Designing an antibody against an archaeal TusA family sulfurtransferase

The site on this archaeal TusA family sulfurtransferase mixes greasy and charged chemistry. A helix carries aromatic and aliphatic side chains among acidic and basic ones, beside a strand rich in glutamate. A binder must cover the nonpolar parts without stranding charges or backbone groups that water would otherwise satisfy.

Target sequence: MLRPIGEEDDGCVEKSPQRHAIMGGATKPAPTHRLNVLGFHCPVPVMKTKEALLGLNKGDVLEVLADDPETRFDMPMVLGRTHHRLLEMQEEHGELRFLIEVDP

Starting antibody Fv, heavy and light variable domains: VH: EVQLVESGGGVVQPGRSLRLSCAASGFTIGNVLMHWVRQAPGKGPEWVAVIGRSGGSTHSADSVKGRFTISRDNSFNTLYLQMNSLGPEDTAVYYCARESYIYRGGRRYNIDAFWGQGTLVTVSS VL: QSVLTQPPSVSGAPGQRVTISCTGSSSNIGGSNNVHWYQQLPGRAPKLLIFDNNERPSGVPDRFSGSKSGTSASLAITGLQTEDEAYYYCQSFDFRRVRAVFGGGTKVTVL

In silico complex, binder last:
Amino acid sequence: MLRPIGEEDDGCVEKSPQRHAIMGGATKPAPTHRLNVLGFHCPVPVMKTKEALLGLNKGDVLEVLADDPETRFDMPMVLGRTHHRLLEMQEEHGELRFLIEVDP
Amino acid sequence: EVQLVESGGGVVQPGRSLRLSCAASGFTIGNVLMHWVRQAPGKGPEWVAVIGRSGGSTHSADSVKGRFTISRDNSFNTLYLQMNSLGPEDTAVYYCARESYIYRGGRRYNIDAFWGQGTLVTVSS
Amino acid sequence: QSVLTQPPSVSGAPGQRVTISCTGSSSNIGGSNNVHWYQQLPGRAPKLLIFDNNERPSGVPDRFSGSKSGTSASLAITGLQTEDEAYYYCQSFDFRRVRAVFGGGTKVTVL
């Protein structure tokens, strides 16, 4: 299954359509933006996430897709030094999904 | 074949230091996450520390922070755990572990650990 | 003291089914993080039994199965055999603690 964003993973932030979806049975903010860093290795996933967050506004929700297993440790630690809030981390089939609330 | 062989354990007095080594073969430790996990007698395992691919990123459990340092030498394919200020609560079998994966259906599944045989550290009071 | 909660023991006769629960929280199992199971025979290192909730490595009999729902996971052993007598540990990742977290272990006794 090919990814829908172009033919390659370029790590660009993509604006997601605002959705009023219920995630996990409770009302959660839907992602407003998506950053795809699949295929990148430490420190790139964290660096690109920090860069993306600088360009987003309070209340935005960034979804980050990564597959470097080190990101599991680095992302929560880096976000812990910021005002952004890690809402969720999921792992499925070697892909990590982070849901980050910008400056709540 | 993949092997992880721990060494350096022994009986030490409280307050002393030990350095554990983990010799890896069958893979390159610089390409994966490496962990130390310990298991006190009669207890479940407790994660101790992890080191990233190039060795610049390390994380450790609160119970050992400031006392234990994980490191590695990629040229010798060897992982280390420097343990300072040891106390009776540090008595355990210490395992090194590789974070491994398999492919199934075209996807990579991360599996947390392939464990070595362990080395016993006893801190006698 | 274990972050994940397991019963300390379960028992069954040969041929029976036993289950082992593993209960966590929203920051580990409930955060959609995978659960792995290890079998530890006396005097041996823990050995991977089930990974990613319900997958078996090569060489693990299909009488071992796993499942996950909500903040909990379960290991089932059907057709219980005397060689299944061991300790069993669950493991997940906790994104708040930023570490692997384990259960305290369950002793399976074959009657």

All structures and binding effects here are model predictions, not experimental findings. Numbering runs sequentially along each chain. Antibody residues are marked heavy or light, and unmarked residues belong to the target. Each variant is made from, and compared with, the running best, initially the starting design.

Variant 1. Heavy R108I, light G31Y and light V98T come together. Heavy R108 hydrogen-bonds to the backbones of D67 and G94, light G31 grazes M89 and Q90, and light V98 rests on F73, P76 and M77. Predicted affinity is far lower. No reliable pose emerges, and the damage cannot be assigned to any one substitution.

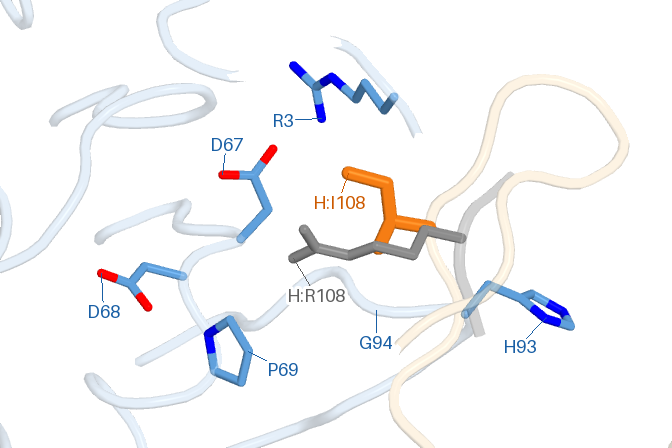
Heavy R108I near D67, H93 and G94, with the old side chain gray, the new one orange and target residues blue. Dashes in these pictures mark polar contacts in a single prediction; the description keeps to bonds found in a majority of the models.

Variant 2. Heavy L33I alters a CDR-H1 leucine lying against P69 and E70. Predicted binding is essentially unchanged, and the leucine stays. Isoleucine covers the same residues, while heavy R53 gains a salt bridge with E70. Either aliphatic shape seems to fit.

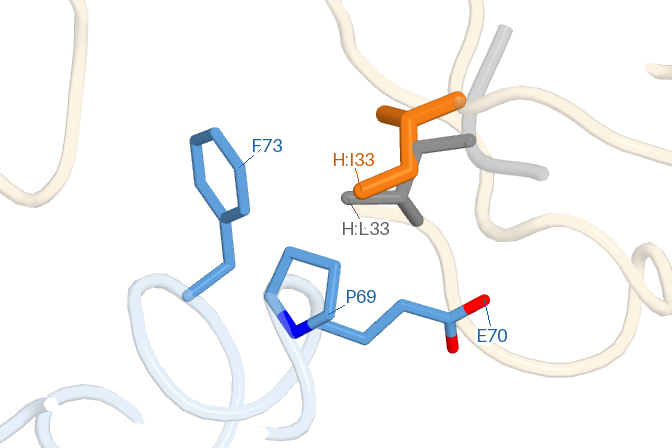
Heavy L33I beside P69, E70 and F73.

Variant 3. Heavy R108S replaces the CDR-H3 arginine that bonds to the D67 and G94 backbones. This is predicted to weaken binding. Serine loses those bonds and only brushes H93 and G94, probably because it is too short to reach D67 and steady the loop.

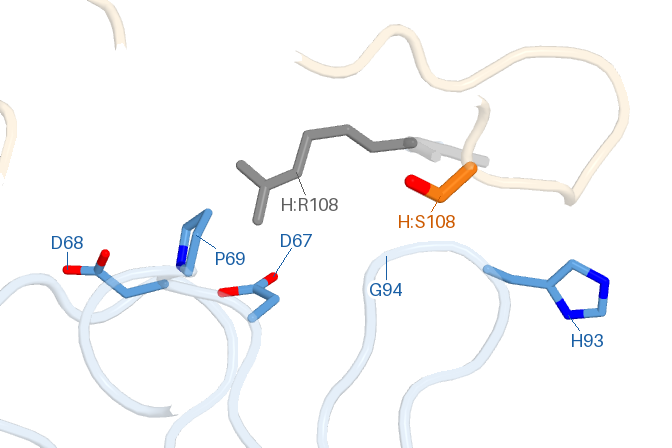
Heavy R108S near D67, H93 and G94.

Variant 4. Heavy R53Q neutralizes a CDR-H2 residue that forms a salt bridge with D68 and a backbone hydrogen bond to E70. The substitution is predicted to be harmless, but offers no gain and is not kept. Glutamine hardly reaches E70, though heavy S57 gains a backbone bond to it. The salt bridge may be worth little once the cost of shedding water is paid.

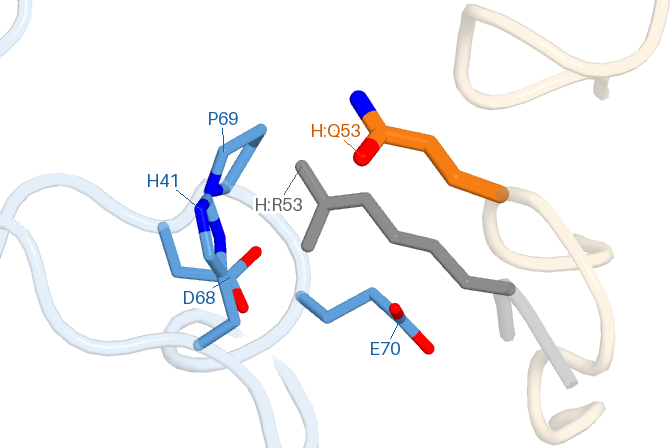
Heavy R53Q near D68 and E70.

Variant 5. Light F93P changes a CDR-L3 ring that contacts R72, F73 and M89. By the model, this variant is much less likely to bind. It has no dependable pose. Proline probably cannot span helix and strand as the ring does, and may also distort the loop.

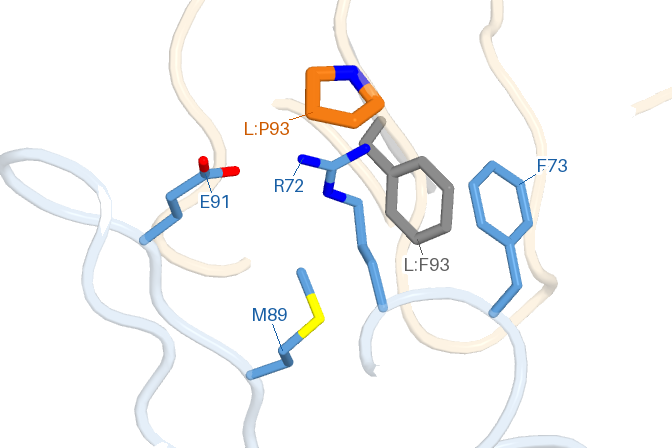
Light F93P, laid onto the earlier design's pose, near R72, F73 and M89.

Variant 6. Light F95L alters the CDR-L3 ring lying along L86, E88 and M89. It is predicted to impair binding severely. No trustworthy pose remains to inspect, but the result suggests that a smaller hydrophobic side chain cannot replace a broad, flat ring here.

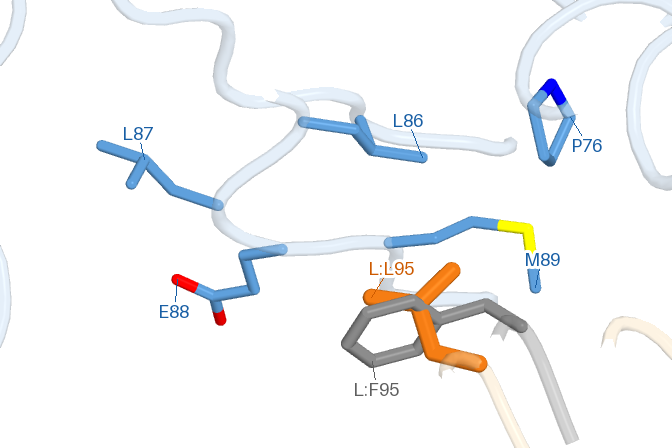
Light F95L near L86, E88 and M89.

Variant 7. Heavy R107Y, heavy Y109H and heavy N110D rework CDR-H3. The original arginine and tyrosine lean on H93, the tyrosine also hydrogen-bonds to it, and the asparagine bonds to E91. Predicted affinity is lower. None of the new residues holds a steady contact, and heavy R108 loses its bond to D67. Aspartate near E91 could be repulsive, though its effect is not isolated.

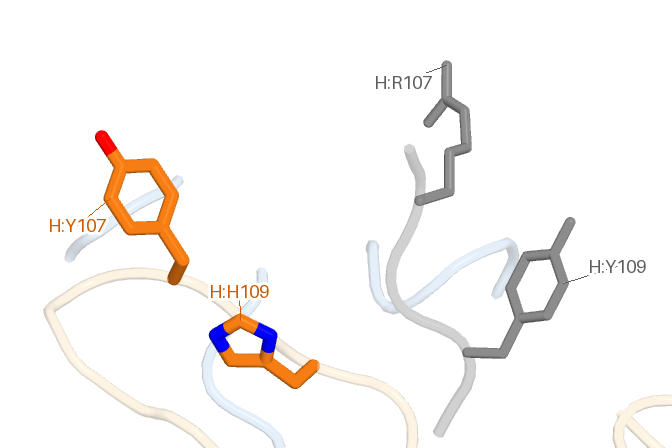
Heavy R107Y and heavy Y109H, with the old binder laid onto the new pose and no target residue close enough to draw.

Variant 8. Heavy S57R lengthens a CDR-H2 residue that hydrogen-bonds to E70 and D74. The model finds binding about the same, so serine stays. Arginine settles against C42 instead of pairing with either acid, and that packing may offset the lost bonds.

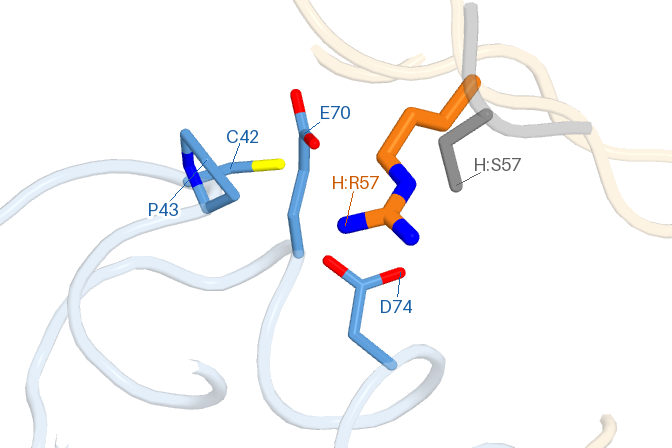
Heavy S57R among C42, P43, E70 and D74.

Variant 9. Light A100F enlarges a CDR-L3 residue that has no stable contact with the target. This is predicted to strengthen binding, and the variant becomes the running best. The new ring meets R72 and F73, while heavy S57 replaces heavy R53 in making a backbone bond to E70. Phenylalanine likely fills vacant space, and aromatic faces suit both arginine and other rings.

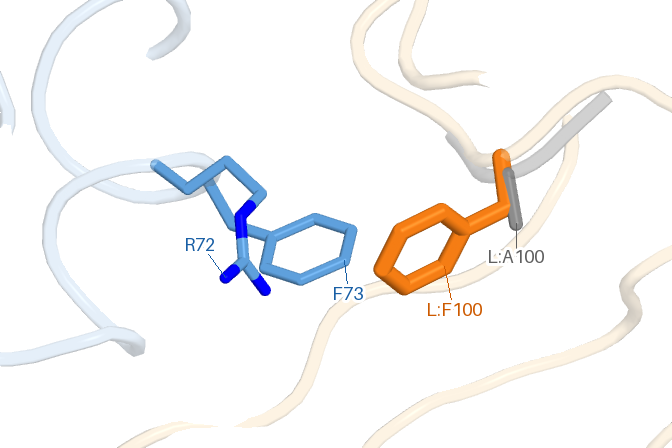
Light A100F beside R72 and F73.

Variant 10. Light F93P returns, now alongside light F100, replacing the ring on R72, F73 and M89. Predicted affinity is far lower. Proline only skims R72 and E91, heavy S57 lets go of E70, and light R96 loses its bond to the L86 backbone. The added ring at light 100 apparently cannot stand in for this one.

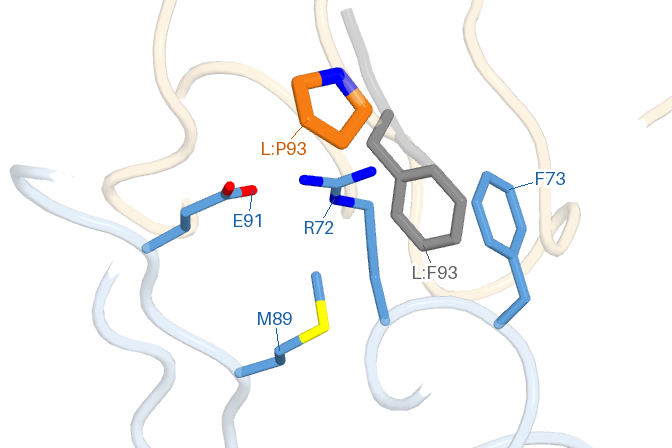
Light F93P near R72, F73, M89 and E91.

Variant 11. Heavy N110I, light S32G and light F93Y are combined. In the running best, heavy N110 grazes P69, R72, E91 and G94, light S32 rests on Q90, and light F93 contacts R72, F73 and M89. The set is predicted to be harmful. Tyrosine keeps the ring's contacts and adds a hydrogen bond to the R72 backbone, while isoleucine and glycine make only faint contact. Heavy H35 leaves F73, and heavy Y109 loses its bond to H93. An extra hydrogen bond does not guarantee a better interface.

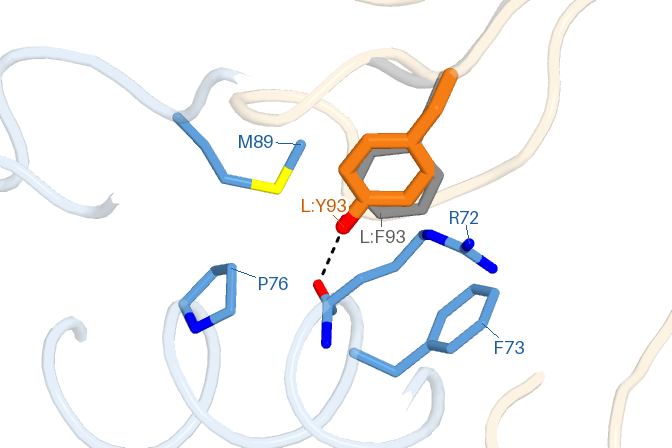
Light F93Y beside R72, F73 and M89.

Variant 12. This variant carries heavy N31S, light F93M and light R96V. Heavy N31 has no lasting contact, light F93 covers R72, F73 and M89, and light R96 bonds to the L86 backbone while sitting near the like charge of R85. It is less likely to bind, by the model. Methionine keeps the ring's partners, but neither serine nor valine engages the target. Losing the L86 bond may outweigh any relief from repulsion, although methionine could also fit less well.

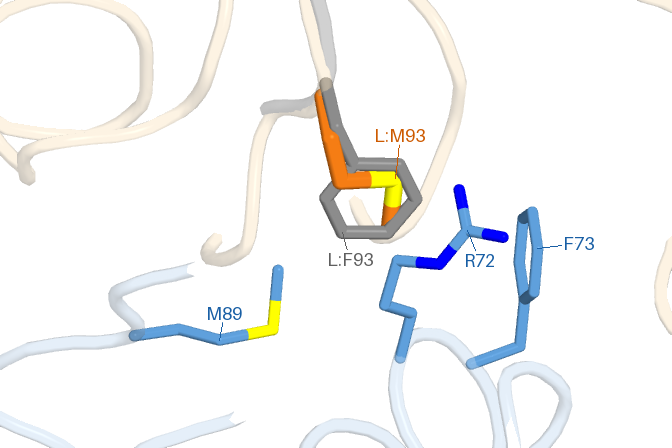
Light F93M beside R72, F73 and M89.

Variant 13. Heavy G55F joins light S32G and light N34A. Heavy G55 makes no steady contact, light S32 lies on Q90, and light N34 hydrogen-bonds to the E91 backbone. Predicted affinity is higher, and all three substitutions enter the running best. Heavy F55 covers C42 and P43, light G32 brushes Q90 through E92, and light A34 bonds to E91 backbone to backbone. Light N33 and light D52 gain bonds to the E91 and H93 backbones, respectively. New nonpolar burial and a closer approach to the strand are both plausible causes, and cannot be separated.

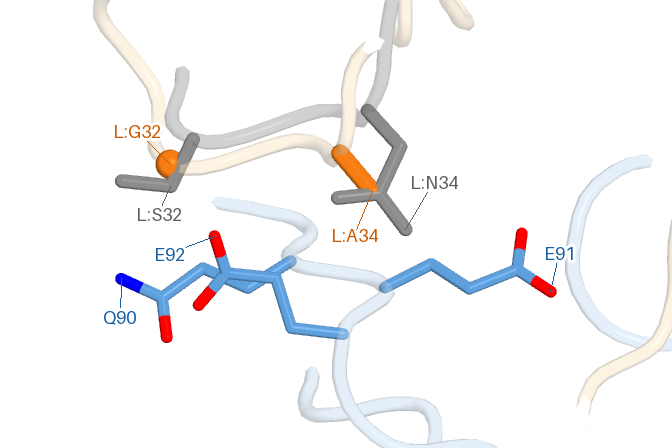
Light S32G and light N34A along Q90, E91 and E92.

Variant 14. Light F95I replaces the ring now spanning L86 through M89. The substitution is predicted to impair binding. Isoleucine touches only M89, and light D52 loses a bond to H93. Together with the leucine result, this suggests that the strand needs the ring's breadth.

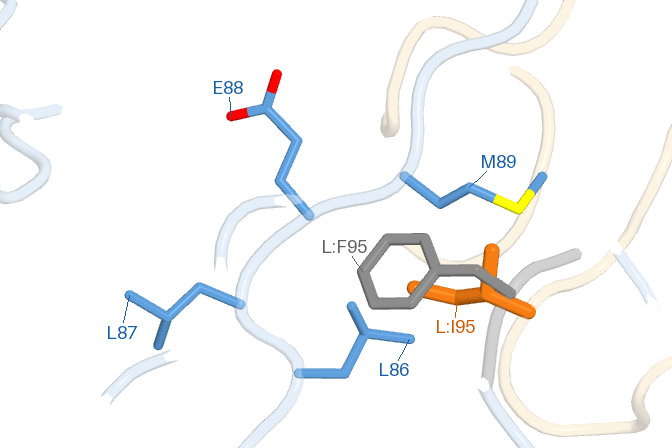
Light F95I beside L86, L87, E88 and M89.

Variant 15. Light N33Q extends a CDR-L1 side chain that hydrogen-bonds to the M89 and E91 backbones. Predicted affinity falls. Glutamine bonds to and rests on M89 but loses E91, which light G32 picks up. Farther away, heavy H35, heavy S54 and heavy F55 lose contact with F73, C42 and P43, respectively. The longer side chain may nudge the whole antibody out of position.

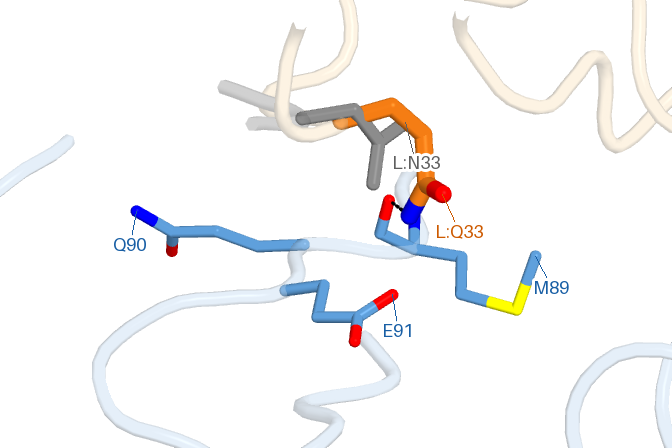
Light N33Q near M89, Q90 and E91.

Variant 16. Light F100W enlarges the ring that sits against R72 and F73. This is predicted to weaken binding. Tryptophan loses F73 and scarcely meets R72, although heavy R108 regains its bonds to D67 and G94. The space seems sized for phenylalanine, with alanine too small and tryptophan too bulky.

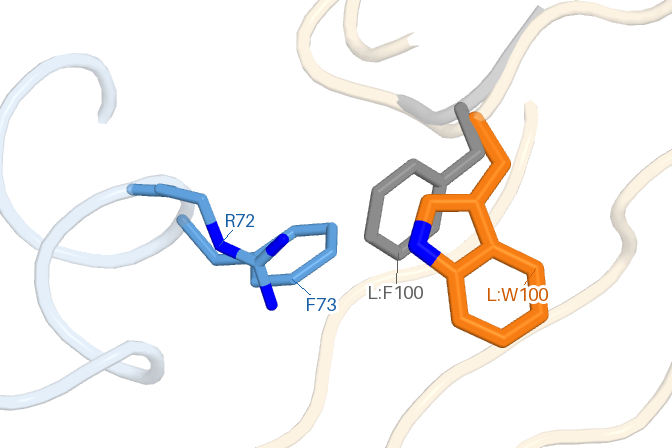
Light F100W near R72 and F73.

Variant 17. Light D52K reverses the charge of a CDR-L2 residue that hydrogen-bonds to both the backbone and side chain of H93. The model makes binding far less likely. Lysine merely grazes G94, and light N33 loses its bond to E91. A short hydrogen-bond acceptor has become a long donor, which probably cannot serve H93 in the same way.

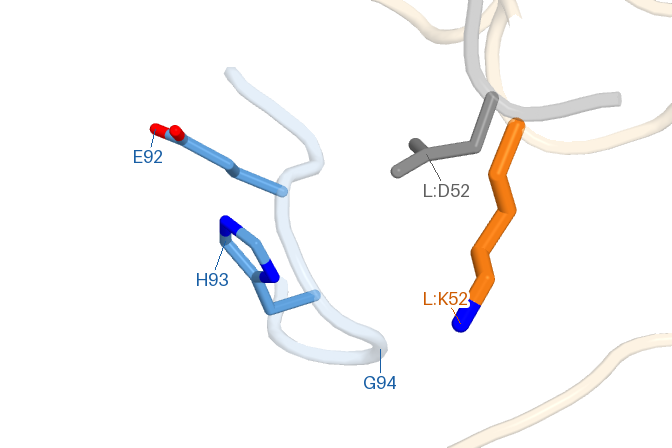
Light D52K near E92, H93 and G94.

Variant 18. Light N33P replaces the asparagine bonded to the M89 and E91 backbones. It is predicted to improve binding and becomes the running best. Proline rests on M89, while light G31 and light G32 form backbone-to-backbone bonds with M89 and E91, respectively. Light D52 loses its bond to the H93 backbone. Unlike flexible glutamine, proline may hold the loop in a shape that pairs with the strand.

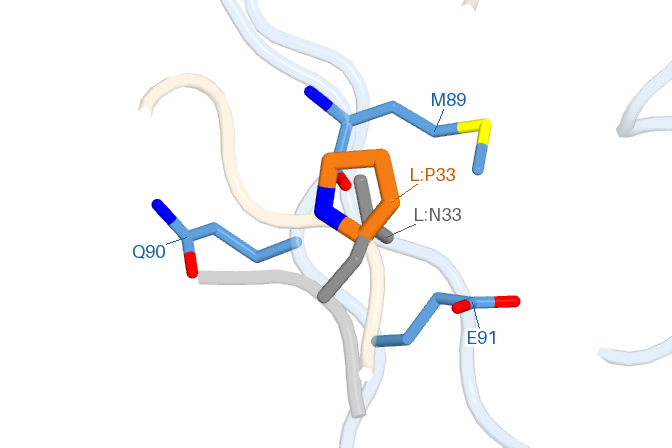
Light N33P beside M89, Q90 and E91.

The best design overall is variant 18, which carries heavy G55F and light S32G, N33P, N34A and A100F. Its modelled interface is confident, and it is predicted to bind far better than the start.

Final sequence: VH: EVQLVESGGGVVQPGRSLRLSCAASGFTIGNVLMHWVRQAPGKGPEWVAVIGRSFGSTHSADSVKGRFTISRDNSFNTLYLQMNSLGPEDTAVYYCARESYIYRGGRRYNIDAFWGQGTLVTVSS VL: QSVLTQPPSVSGAPGQRVTISCTGSSSNIGGGPAVHWYQQLPGRAPKLLIFDNNERPSGVPDRFSGSKSGTSASLAITGLQTEDEAYYYCQSFDFRRVRFVFGGGTKVTVL

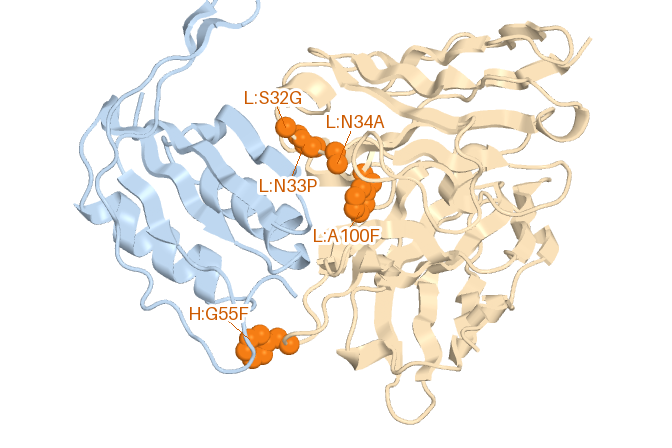
The final complex, with the target pale blue, the binder pale orange and side chains that differ from the start as orange spheres.

The predictions favor a nonpolar core over helix and strand: phenylalanine at light 93 and light 100 against R72 and F73, and at light 95 along L86 through M89. In the final model, light V98 and heavy W47, V50 and H59 also surround F73, and heavy E99 pairs with R72. A compact CDR-L1, with proline at light 33, appears to suit backbone pairing with M89 and E91. Heavy F55 covers C42 and P43, though its benefit is not isolated.

Around this core, the predictions favor keeping aspartate at light 52, arginine at heavy 108, and the heavy R107 and Y109 contacts with H93. Heavy 33, 53 and 57 tolerate the replacements tried. They disfavor proline at light 93, leucine or isoleucine at light 95, tryptophan at light 100, glutamine at light 33 and lysine at light 52.